# A minibinder for Bacillota dTTP/UTP pyrophosphatase

An arginine in a loop near the N-terminus of Bacillota dTTP/UTP pyrophosphatase marks the site covered by this 68-residue minibinder. All structures here are computed, and every effect on binding comes from a calculation rather than a measurement.

Target sequence: MQPLILASRSPRRQELLKQVNIPFETMPSDVDESRYPKESSPTQYVETLACAKADHVLQQHPGRIVLGSDTVVVIGDKILGKPRDTEDAREMLKELSGQVHSVLTGVAILSDDRRTVFHGRADVRFYQLTDEDIQHYIDSGEPFDKAGAYGIQGLGAMLVEEIKGDYFTIVGMPVAQVVRAWRSFSQ

Starting binder: QRIMSYEESTYEYYKEELEKFLKRTGGGPFEPEDQAYYDYLLQYFEKAKAEYEEYKRRERRRRGERHQ

This is the structural model for those sequences.
Amino acid sequence: MQPLILASRSPRRQELLKQVNIPFETMPSDVDESRYPKESSPTQYVETLACAKADHVLQQHPGRIVLGSDTVVVIGDKILGKPRDTEDAREMLKELSGQVHSVLTGVAILSDDRRTVFHGRADVRFYQLTDEDIQHYIDSGEPFDKAGAYGIQGLGAMLVEEIKGDYFTIVGMPVAQVVRAWRSFSQ
Amino acid sequence: QRIMSYEESTYEYYKEELEKFLKRTGGGPFEPEDQAYYDYLLQYFEKAKAEYEEYKRRERRRRGERHQ
């Protein structure tokens, strides 16, 4: 059986698939995310983008199984993407400080004749962060390629007081659900 | 545009991110926060490069064994 194509360049998602022994190859998606308004529900948004990314790759590789994914950080009525620059990262971390936010990761697993779409969710509480905490984290360089300006695995572990829900969704995908969905395709 | 292994894809990702960063910043000297991101990218690039080179060595051995 041919390996899954991961339609993502995310090193974290690749590591998750490797961790659970799903054989995969990668092909980045060229989807223009600006065409997808963030004002839809965050769940709908991440699932729609996951589908778009997987569809884009499947069109180029018919007969394959393609996994697309997208992650957002949600606080209040805002979706936080990757920070544009240092000031944006600082503003995001200040907003998350001492608050609960949600992390949502959409997944689409597509083939020519089958579509499975779902999401994972986790609620994350940050400690109240001082300006020094925020500057120390920014000085690691970690914020700049991550939604909400943080990742939980590296130095960002120091920011998190409590998690309710799926840890792996925060990392990059709800990997247990992915395993279960992929088994039905691989048979 | 091409399907890649985990090792090649990770190497290409960090290579491209580092190249974009250097183009955006003009290659230095960097402000402190830019230096932090550069150091982060360089660390992961060097790790990914080493893993990709080892992967290529393993693939060359595998191909050689098939021809013997």
């Amino acid at each position: 059986m041919q390996p899954l194509i991961l339609a993502s360049r995310s090193p974290r998602r690749q590591e998750l698939l490797k961790q659970v022994n799903i054989p995969f190859e990668t092909m980045p998606s060229d989807v223009d995310e600006s065409r997808y308004p963030k004002e839809s529900s965050p769940t709908q948004y991440v699932e729609t983008l996951a589908c778009a990314k997987a569809d884009h790759v499947l069109q180029q590789h018919p007969g394959r199984i393609v996994l697309g994914s997208d992650t957002v950080v949600v606080i209040g009525d805002k979706i936080l993407g990757k920070p544009r620059d240092t000031e944006d990262a600082r503003e995001m971390l200040k907003e998350l400080s001492g608050q609960v936010h949600s992390v949502l990761t959409g997944v689409a697993i597509l083939s020519d004749d089958r579509r499975t779409v779902f999401h994972g969710r986790a609620d994350v509480r940050f400690y109240q962060l001082t300006d020094e905490d925020i500057q120390h984290y920014i000085d690691s360089g970690e914020p700049f390629d991550k939604a909400g300006a943080y990742g939980i695995q590296g130095l960002g572990a120091m920011l998190v007081e409590e998690i309710k829900g799926d840890y792996f969704t925060i990392v990059g995908m709800p990997v247990a659900q992915v395993v279960r969905a992929w088994r039905s395709f691989s048979q | 545009q091409r399907i890649m292994s985990y090792e090649e894809s990770t190497y290409e990702y960090y290579k491209e991110e580092l190249e974009k960063f250097l183009k955006r910043t003009g290659g230095g000297p960097f402000e402190p926060e830019d230096q932090a991101y550069y150091d982060y990218l360089l660390q992961y690039f060097e790790k990914a490069k080493a893993e990709y080179e080892e992967y290529k060595r393993r693939e060359r051995r595998r191909r050689g064994e098939r021809h013997q």

The binder's opening loop runs along the target strand containing Thr26. Helix 1 covers target Arg9, Pro11 and Gln14, while helix 2 meets an acid-rich stretch from target Gln135 to Lys146. Each candidate makes changes to the parent, the best binder so far.

## Ile3→Tyr + Glu33→Asn

Predicted affinity falls sharply, and the candidate cannot be placed reliably on the target. In the parent, Ile3 rests against target Ile5, Glu25 and His61, and Glu33 forms a salt bridge with target Arg90. Tyrosine may crowd the first site, while asparagine lacks the charge for the second.

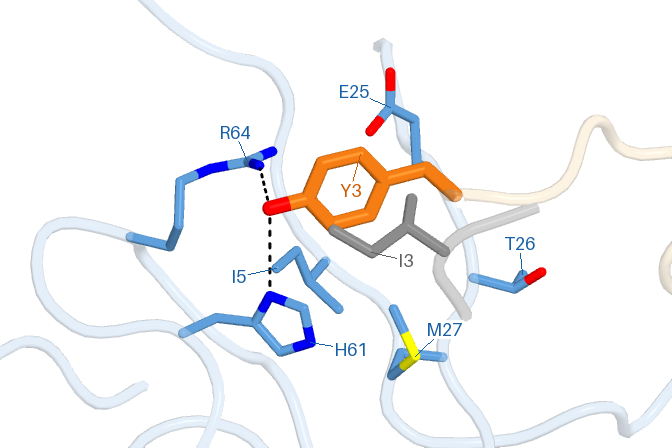
Ile3→Tyr near target Ile5, Glu25 and His61, with the old side chain gray, the new one orange and target residues blue. Throughout, dashed lines are the polar contacts of just the one model drawn; a bond that most other predictions lack is treated as absent in the text.

## Glu17→Gln + Glu33→Trp + Ala36→Leu

This combination is expected to hurt badly, and no dependable complex emerges. Binder Glu17 has no lasting contact to lose, but Glu33 and Ala36 lie against target Ile138 and Asp139 respectively. Bulky hydrophobic replacements may fit poorly on this largely polar surface.

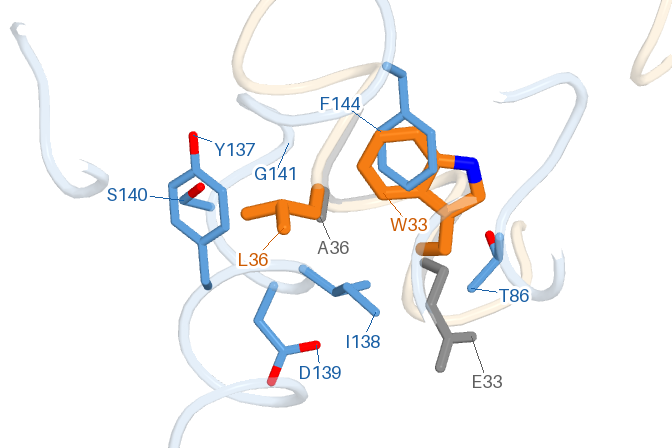
Glu33→Trp + Ala36→Leu overlaid on the parent's pose, near target Ile138 and Asp139.

## Tyr6→Thr + Thr10→Asn + Ala36→Gln

Predicted binding is greatly reduced, leaving the binder's position uncertain. The parent's Tyr6 spans target Gln14, Glu15, Lys18 and Phe24. Threonine probably cannot cover that much surface, though the other changes may contribute.

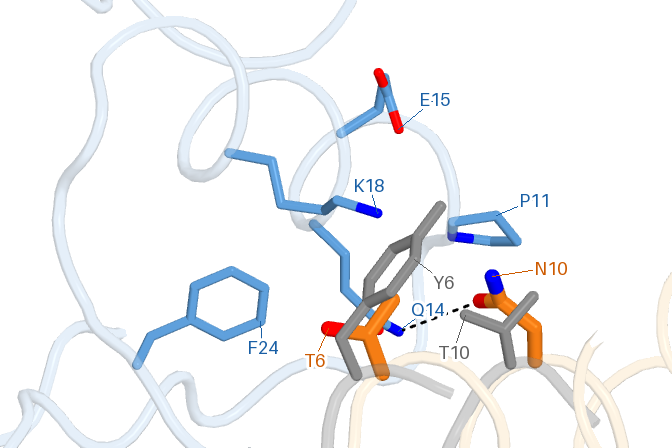
Tyr6→Thr + Thr10→Asn beside target Gln14, Lys18 and Phe24.

## Tyr13→Arg + Tyr40→Phe

The pair is predicted to be strongly deleterious and yields no trustworthy pose. Binder Tyr13 lies on target Arg9 and Pro11, where another arginine could be repelled. Phenylalanine keeps the ring of binder Tyr40 but lacks the hydroxyl for hydrogen bonding to target Asp145 and Lys146.

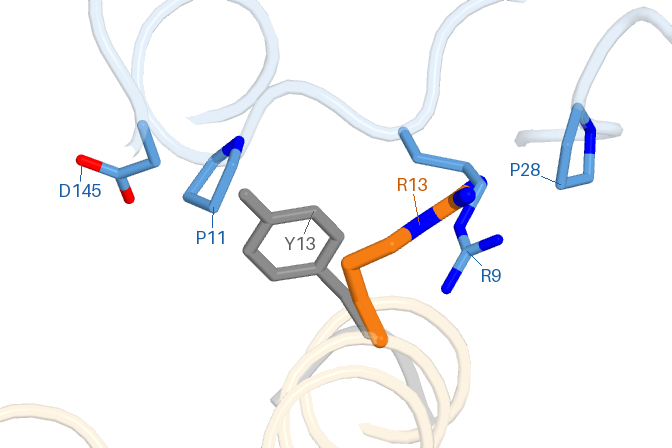
Tyr13→Arg overlaid on the parent's pose, near target Arg9 and Pro11.

## Ile3→Leu + Glu33→Asp + Tyr37→Arg

These changes are predicted to weaken binding. Binder Leu3 keeps isoleucine's neighbours, Arg37 still touches target Phe144, and binder Gln1 gains contact with target Gln60. The shorter Asp33, however, loses target Arg90, Gln135 and Ile138 while staying near negatively charged Asp139, which may contribute to the decline.

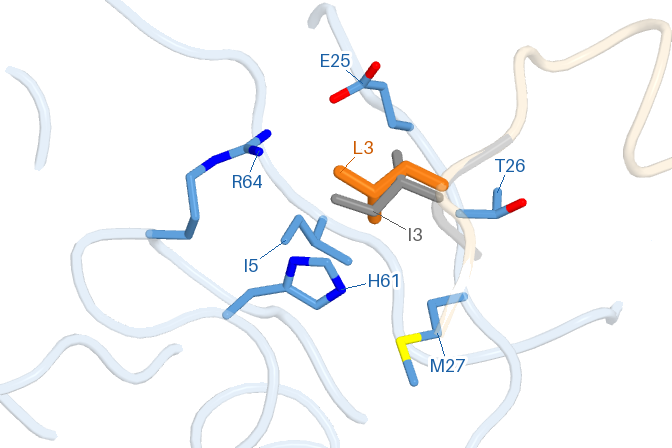
Ile3→Leu beside target Ile5, Glu25 and His61.

## Arg2→Val + Ile3→Phe + Tyr40→Asp

Predicted affinity falls steeply, with no clear docking arrangement. Binder Arg2 only grazes the target, so the other changes are likelier causes. Phenylalanine may be too large at position 3, and Asp40 would put negative charge beside target Glu142 and Asp145.

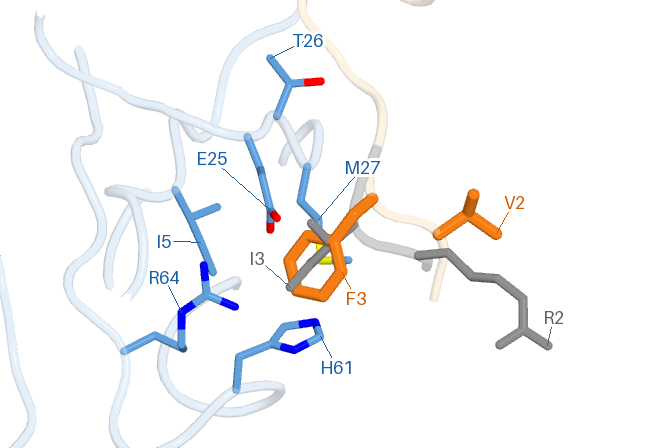
Arg2→Val + Ile3→Phe near target Glu25, Thr26 and Met27.

## Ile3→Leu + Tyr13→Glu + Tyr37→Arg

A large loss of binding is predicted, and the candidate's contacts are unresolved. Leu3 and Arg37 allowed a defined complex earlier, which casts suspicion on binder Glu13. Its charge complements target Arg9, but it offers no ring to cover Pro11.

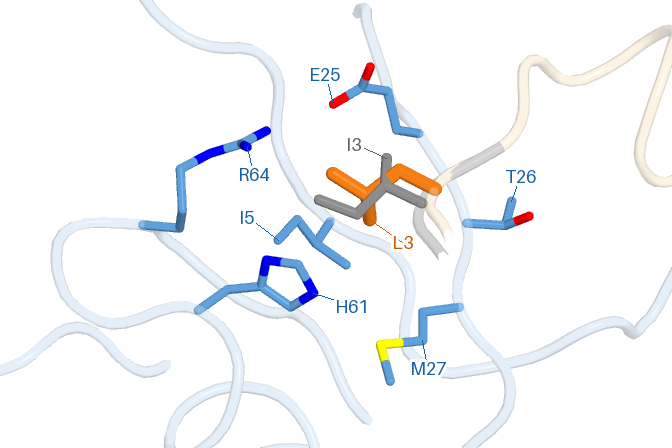
Ile3→Leu with target Ile5, His61 and Arg64.

## Tyr13→Ala + Glu33→Ser + Tyr40→Gln

Together these are expected to hurt severely, and no reliable pose remains. The binder gives up rings that cover target Pro11 and Gly141, plus the charge that pairs with Arg90. Both helices probably lose support.

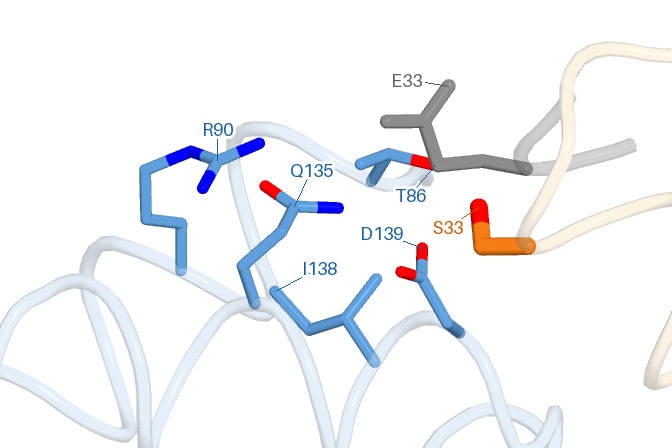
Glu33→Ser near target Thr86, Arg90 and Gln135.

## Ile3→Leu + Pro32→Arg

Predicted binding is improved, and this candidate becomes the parent. Binder Leu3 preserves the contacts with target Ile5, Glu25 and His61. Where Pro32 has no stable partner, Arg32 forms a salt bridge from helix 2 to target Asp139. That new charge pair is a plausible source of the gain, although neither change is tested alone.

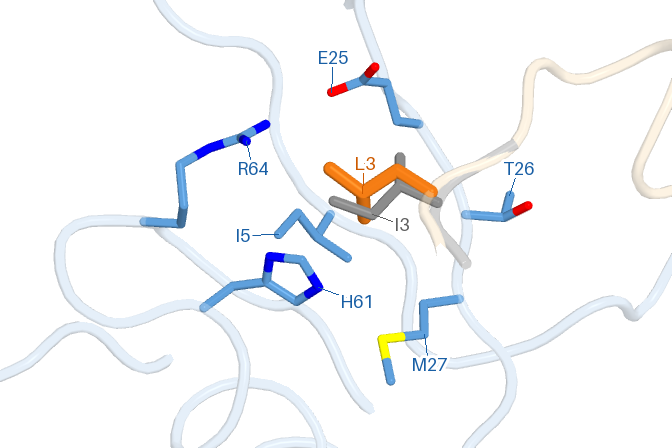
Ile3→Leu among target Ile5, Glu25 and His61.

## Ala36→Gly + Tyr37→Arg

Predicted binding is essentially unchanged, so the parent stays. Binder Gly36 only brushes target Asp139, and binder Glu33 loses target Thr86. Arg37 keeps target Phe144 and trades contact with Asp145 for a hydrogen bond to the Gly141 backbone, perhaps offsetting those losses.

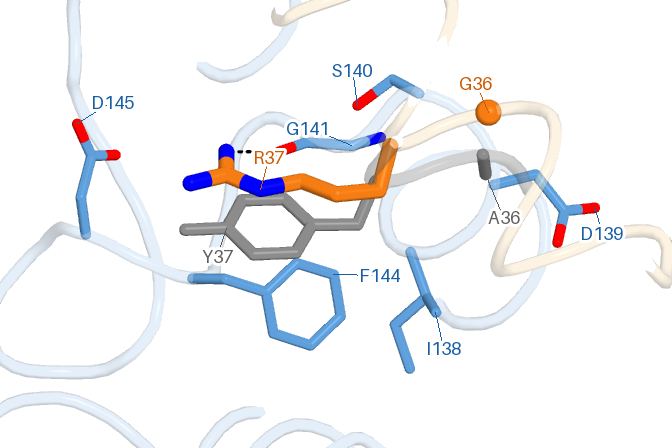
Ala36→Gly + Tyr37→Arg near target Asp139, Gly141 and Phe144.

## Leu3→Phe + Glu33→Ser + Tyr40→Gln

This set is predicted to weaken binding greatly, and its placement is uncertain. Serine cannot reproduce the salt bridge to target Arg90, and glutamine lacks tyrosine's flat face against target Gly141 and Glu142. A ring at binder position 3 may add crowding.

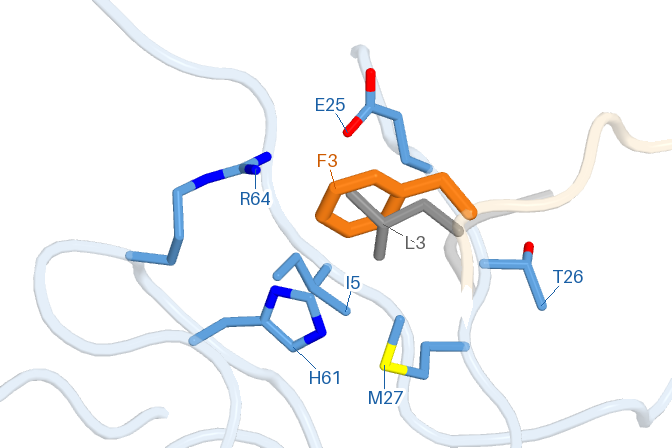
Leu3→Phe beside target Ile5, Glu25 and His61.

## Glu16→Asp + Glu33→Asp + Tyr37→Arg

Predicted affinity falls. Yet both aspartates keep their partners, including salt bridges to target Arg9 and Arg90. Binder Arg37 again swaps target Asp145 for the Gly141 backbone, and binder Gln1 leaves target Met27. These small shifts do not clearly explain the result.

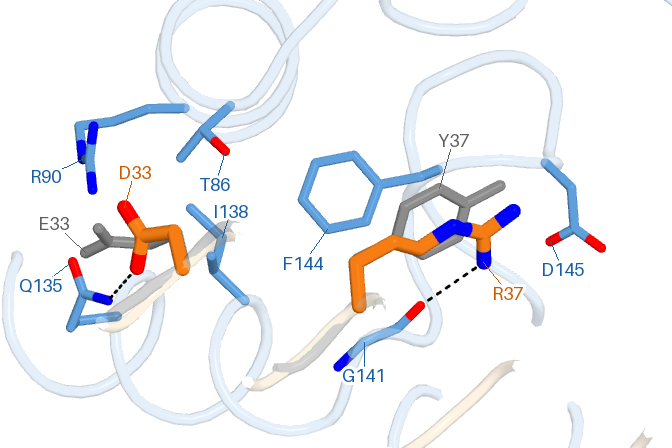
Glu33→Asp + Tyr37→Arg near target Arg90, Gln135 and Phe144.

## Ala36→Gly + Lys56→Gln

The pair is predicted to be neutral and is not kept. Binder position 56 has no persistent contact either way. Glycine loosens contact with target Asp139, while binder Arg32 and Tyr37 add packing against target Asp139 and Gly141. The alanine methyl thus appears dispensable.

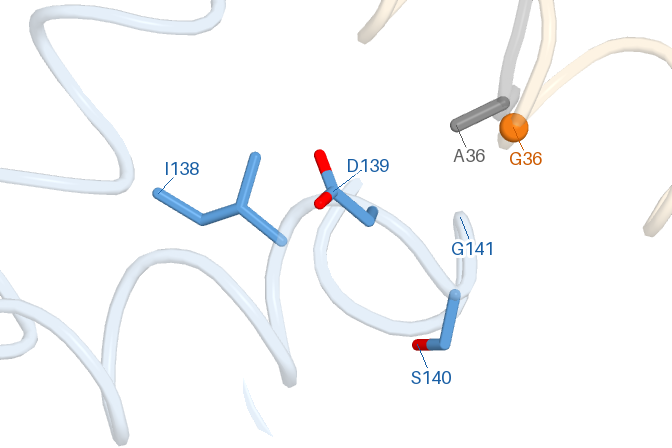
Ala36→Gly beside target Asp139, Ser140 and Gly141.

## Thr10→Met + Glu16→Asp + Tyr44→Lys

Predicted affinity rises, and all three changes enter the parent. Binder Thr10 merely skims target Pro11 and Gln14, whereas the longer, flexible methionine settles against both and reaches Glu15. Binder Asp16 retains the salt bridge to target Arg9, and position 44 stays without a regular partner.

The backbone of binder Glu12 also gains a hydrogen bond to target Arg9, while binder Tyr6 loses one to target Glu15. Fuller packing along helix 1 may explain the gain, but no change is isolated.

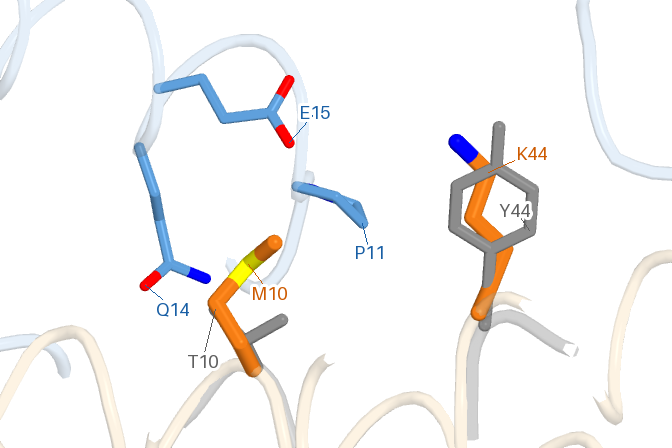
Thr10→Met + Tyr44→Lys, with target Pro11, Gln14 and Glu15.

## Met4→Tyr + Glu33→Leu + Ala36→Tyr

Predicted binding is sharply reduced. Binder Tyr4 preserves the backbone hydrogen bond to target Thr26, so the trouble probably lies in helix 2. Leu33 abandons target Thr86, Gln135 and Ile138 for His136 and Asp139, and binder Tyr36 finds no stable contact. Binder Arg32, Tyr37 and Glu12 also lose their links to target Asp139, Phe144 and Arg9 respectively.

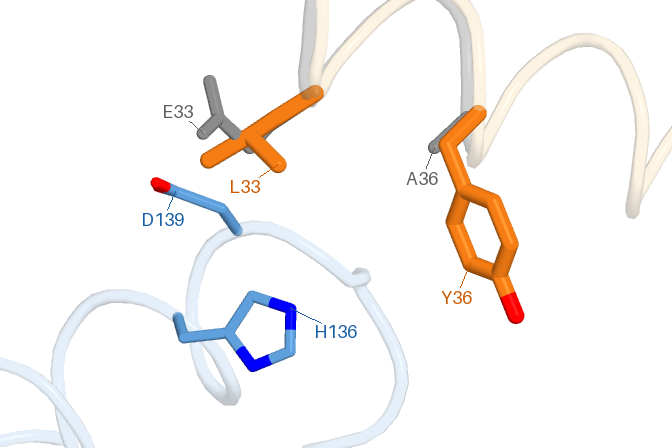
Glu33→Leu + Ala36→Tyr near target His136 and Asp139, with the parent overlaid on the new pose.

## Tyr6→Asp + Tyr40→Arg

These changes are expected to hurt greatly, and no credible complex results. Aspartate removes a broad ring and brings like charge toward target Glu15. Arginine might seem suited to target Glu142 and Asp145, but may not match tyrosine's packing and could repel Lys146.

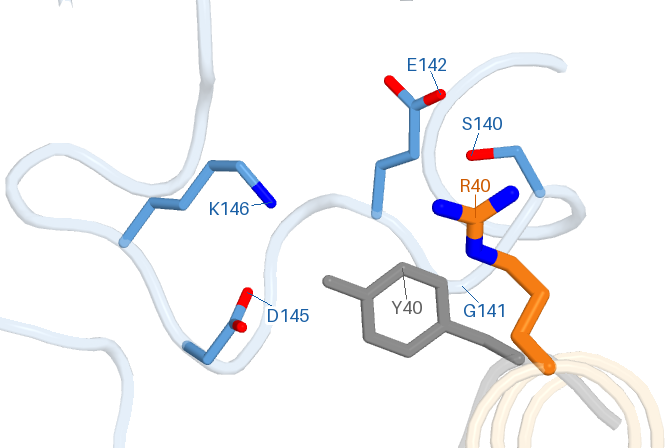
Tyr40→Arg beside target Glu142, Asp145 and Lys146.

## Tyr14→Phe + Asp16→Arg + Tyr37→Phe

The candidate is predicted to bind far more weakly. The phenylalanines maintain contact with target Pro11 and Phe144. Binder Arg16, however, replaces a salt bridge with like charge beside target Arg9, which also loses its bond to binder Glu12. Repulsion is the likeliest explanation.

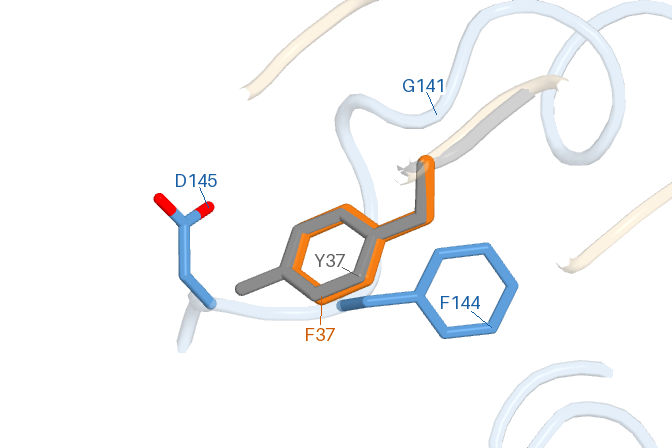
Tyr37→Phe near target Gly141, Phe144 and Asp145.

## Tyr6→Asn + Tyr13→Glu + Arg32→Leu

This trio is predicted to be highly deleterious, leaving no well-defined pose. Helix 1 loses the rings that meet target Phe24 and Pro11, and leucine cannot form a salt bridge with target Asp139. Any of these losses could matter.

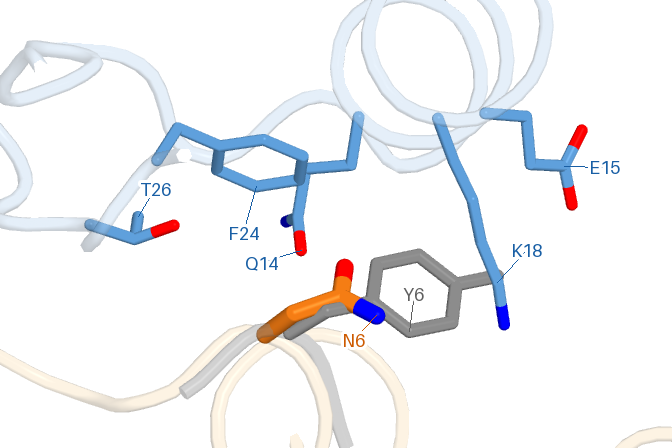
Tyr6→Asn beside target Gln14, Lys18 and Phe24.

## The resulting binder and what the target favors

The best design carries Ile3→Leu + Thr10→Met + Glu16→Asp + Pro32→Arg + Tyr44→Lys, and its predicted binding is greatly improved over the start.

Final binder: QRLMSYEESMYEYYKDELEKFLKRTGGGPFEREDQAYYDYLLQKFEKAKAEYEEYKRRERRRRGERHQ

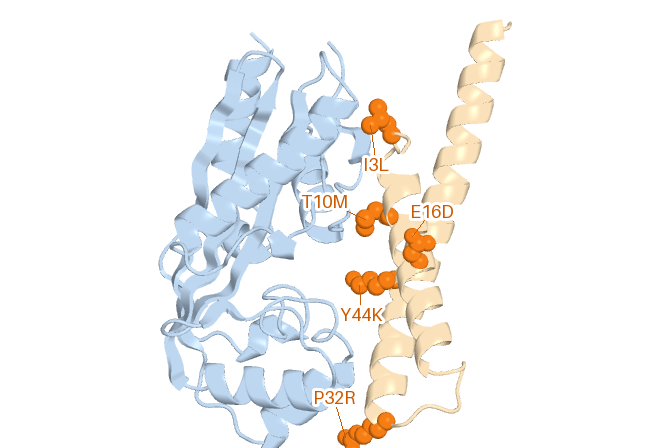
The final complex, with the target pale blue, the binder pale orange and changed side chains as orange spheres.

In the binder's opening loop, the predictions favor a branched aliphatic residue at position 3 and a backbone hydrogen bond from position 4 to target Thr26. Along helix 1, they favor tyrosines at 6 and 13, a longer nonpolar side chain at 10 over target Pro11, and an acid at 16 facing target Arg9.

On helix 2, they favor arginine at 32 for target Asp139, glutamate at 33 for Gln135 and Ile138, a small residue at 36, a side chain at 37 that reaches target Phe144, and tyrosine at 40 for target Asp145 and Lys146.

Because the changes come in groups, these preferences are inferences. With that caution, the predictions argue against rings at 3, bulk at 36, positive charge beside target Arg9, and replacing binder Glu33 or the tyrosines at 6, 13 and 40.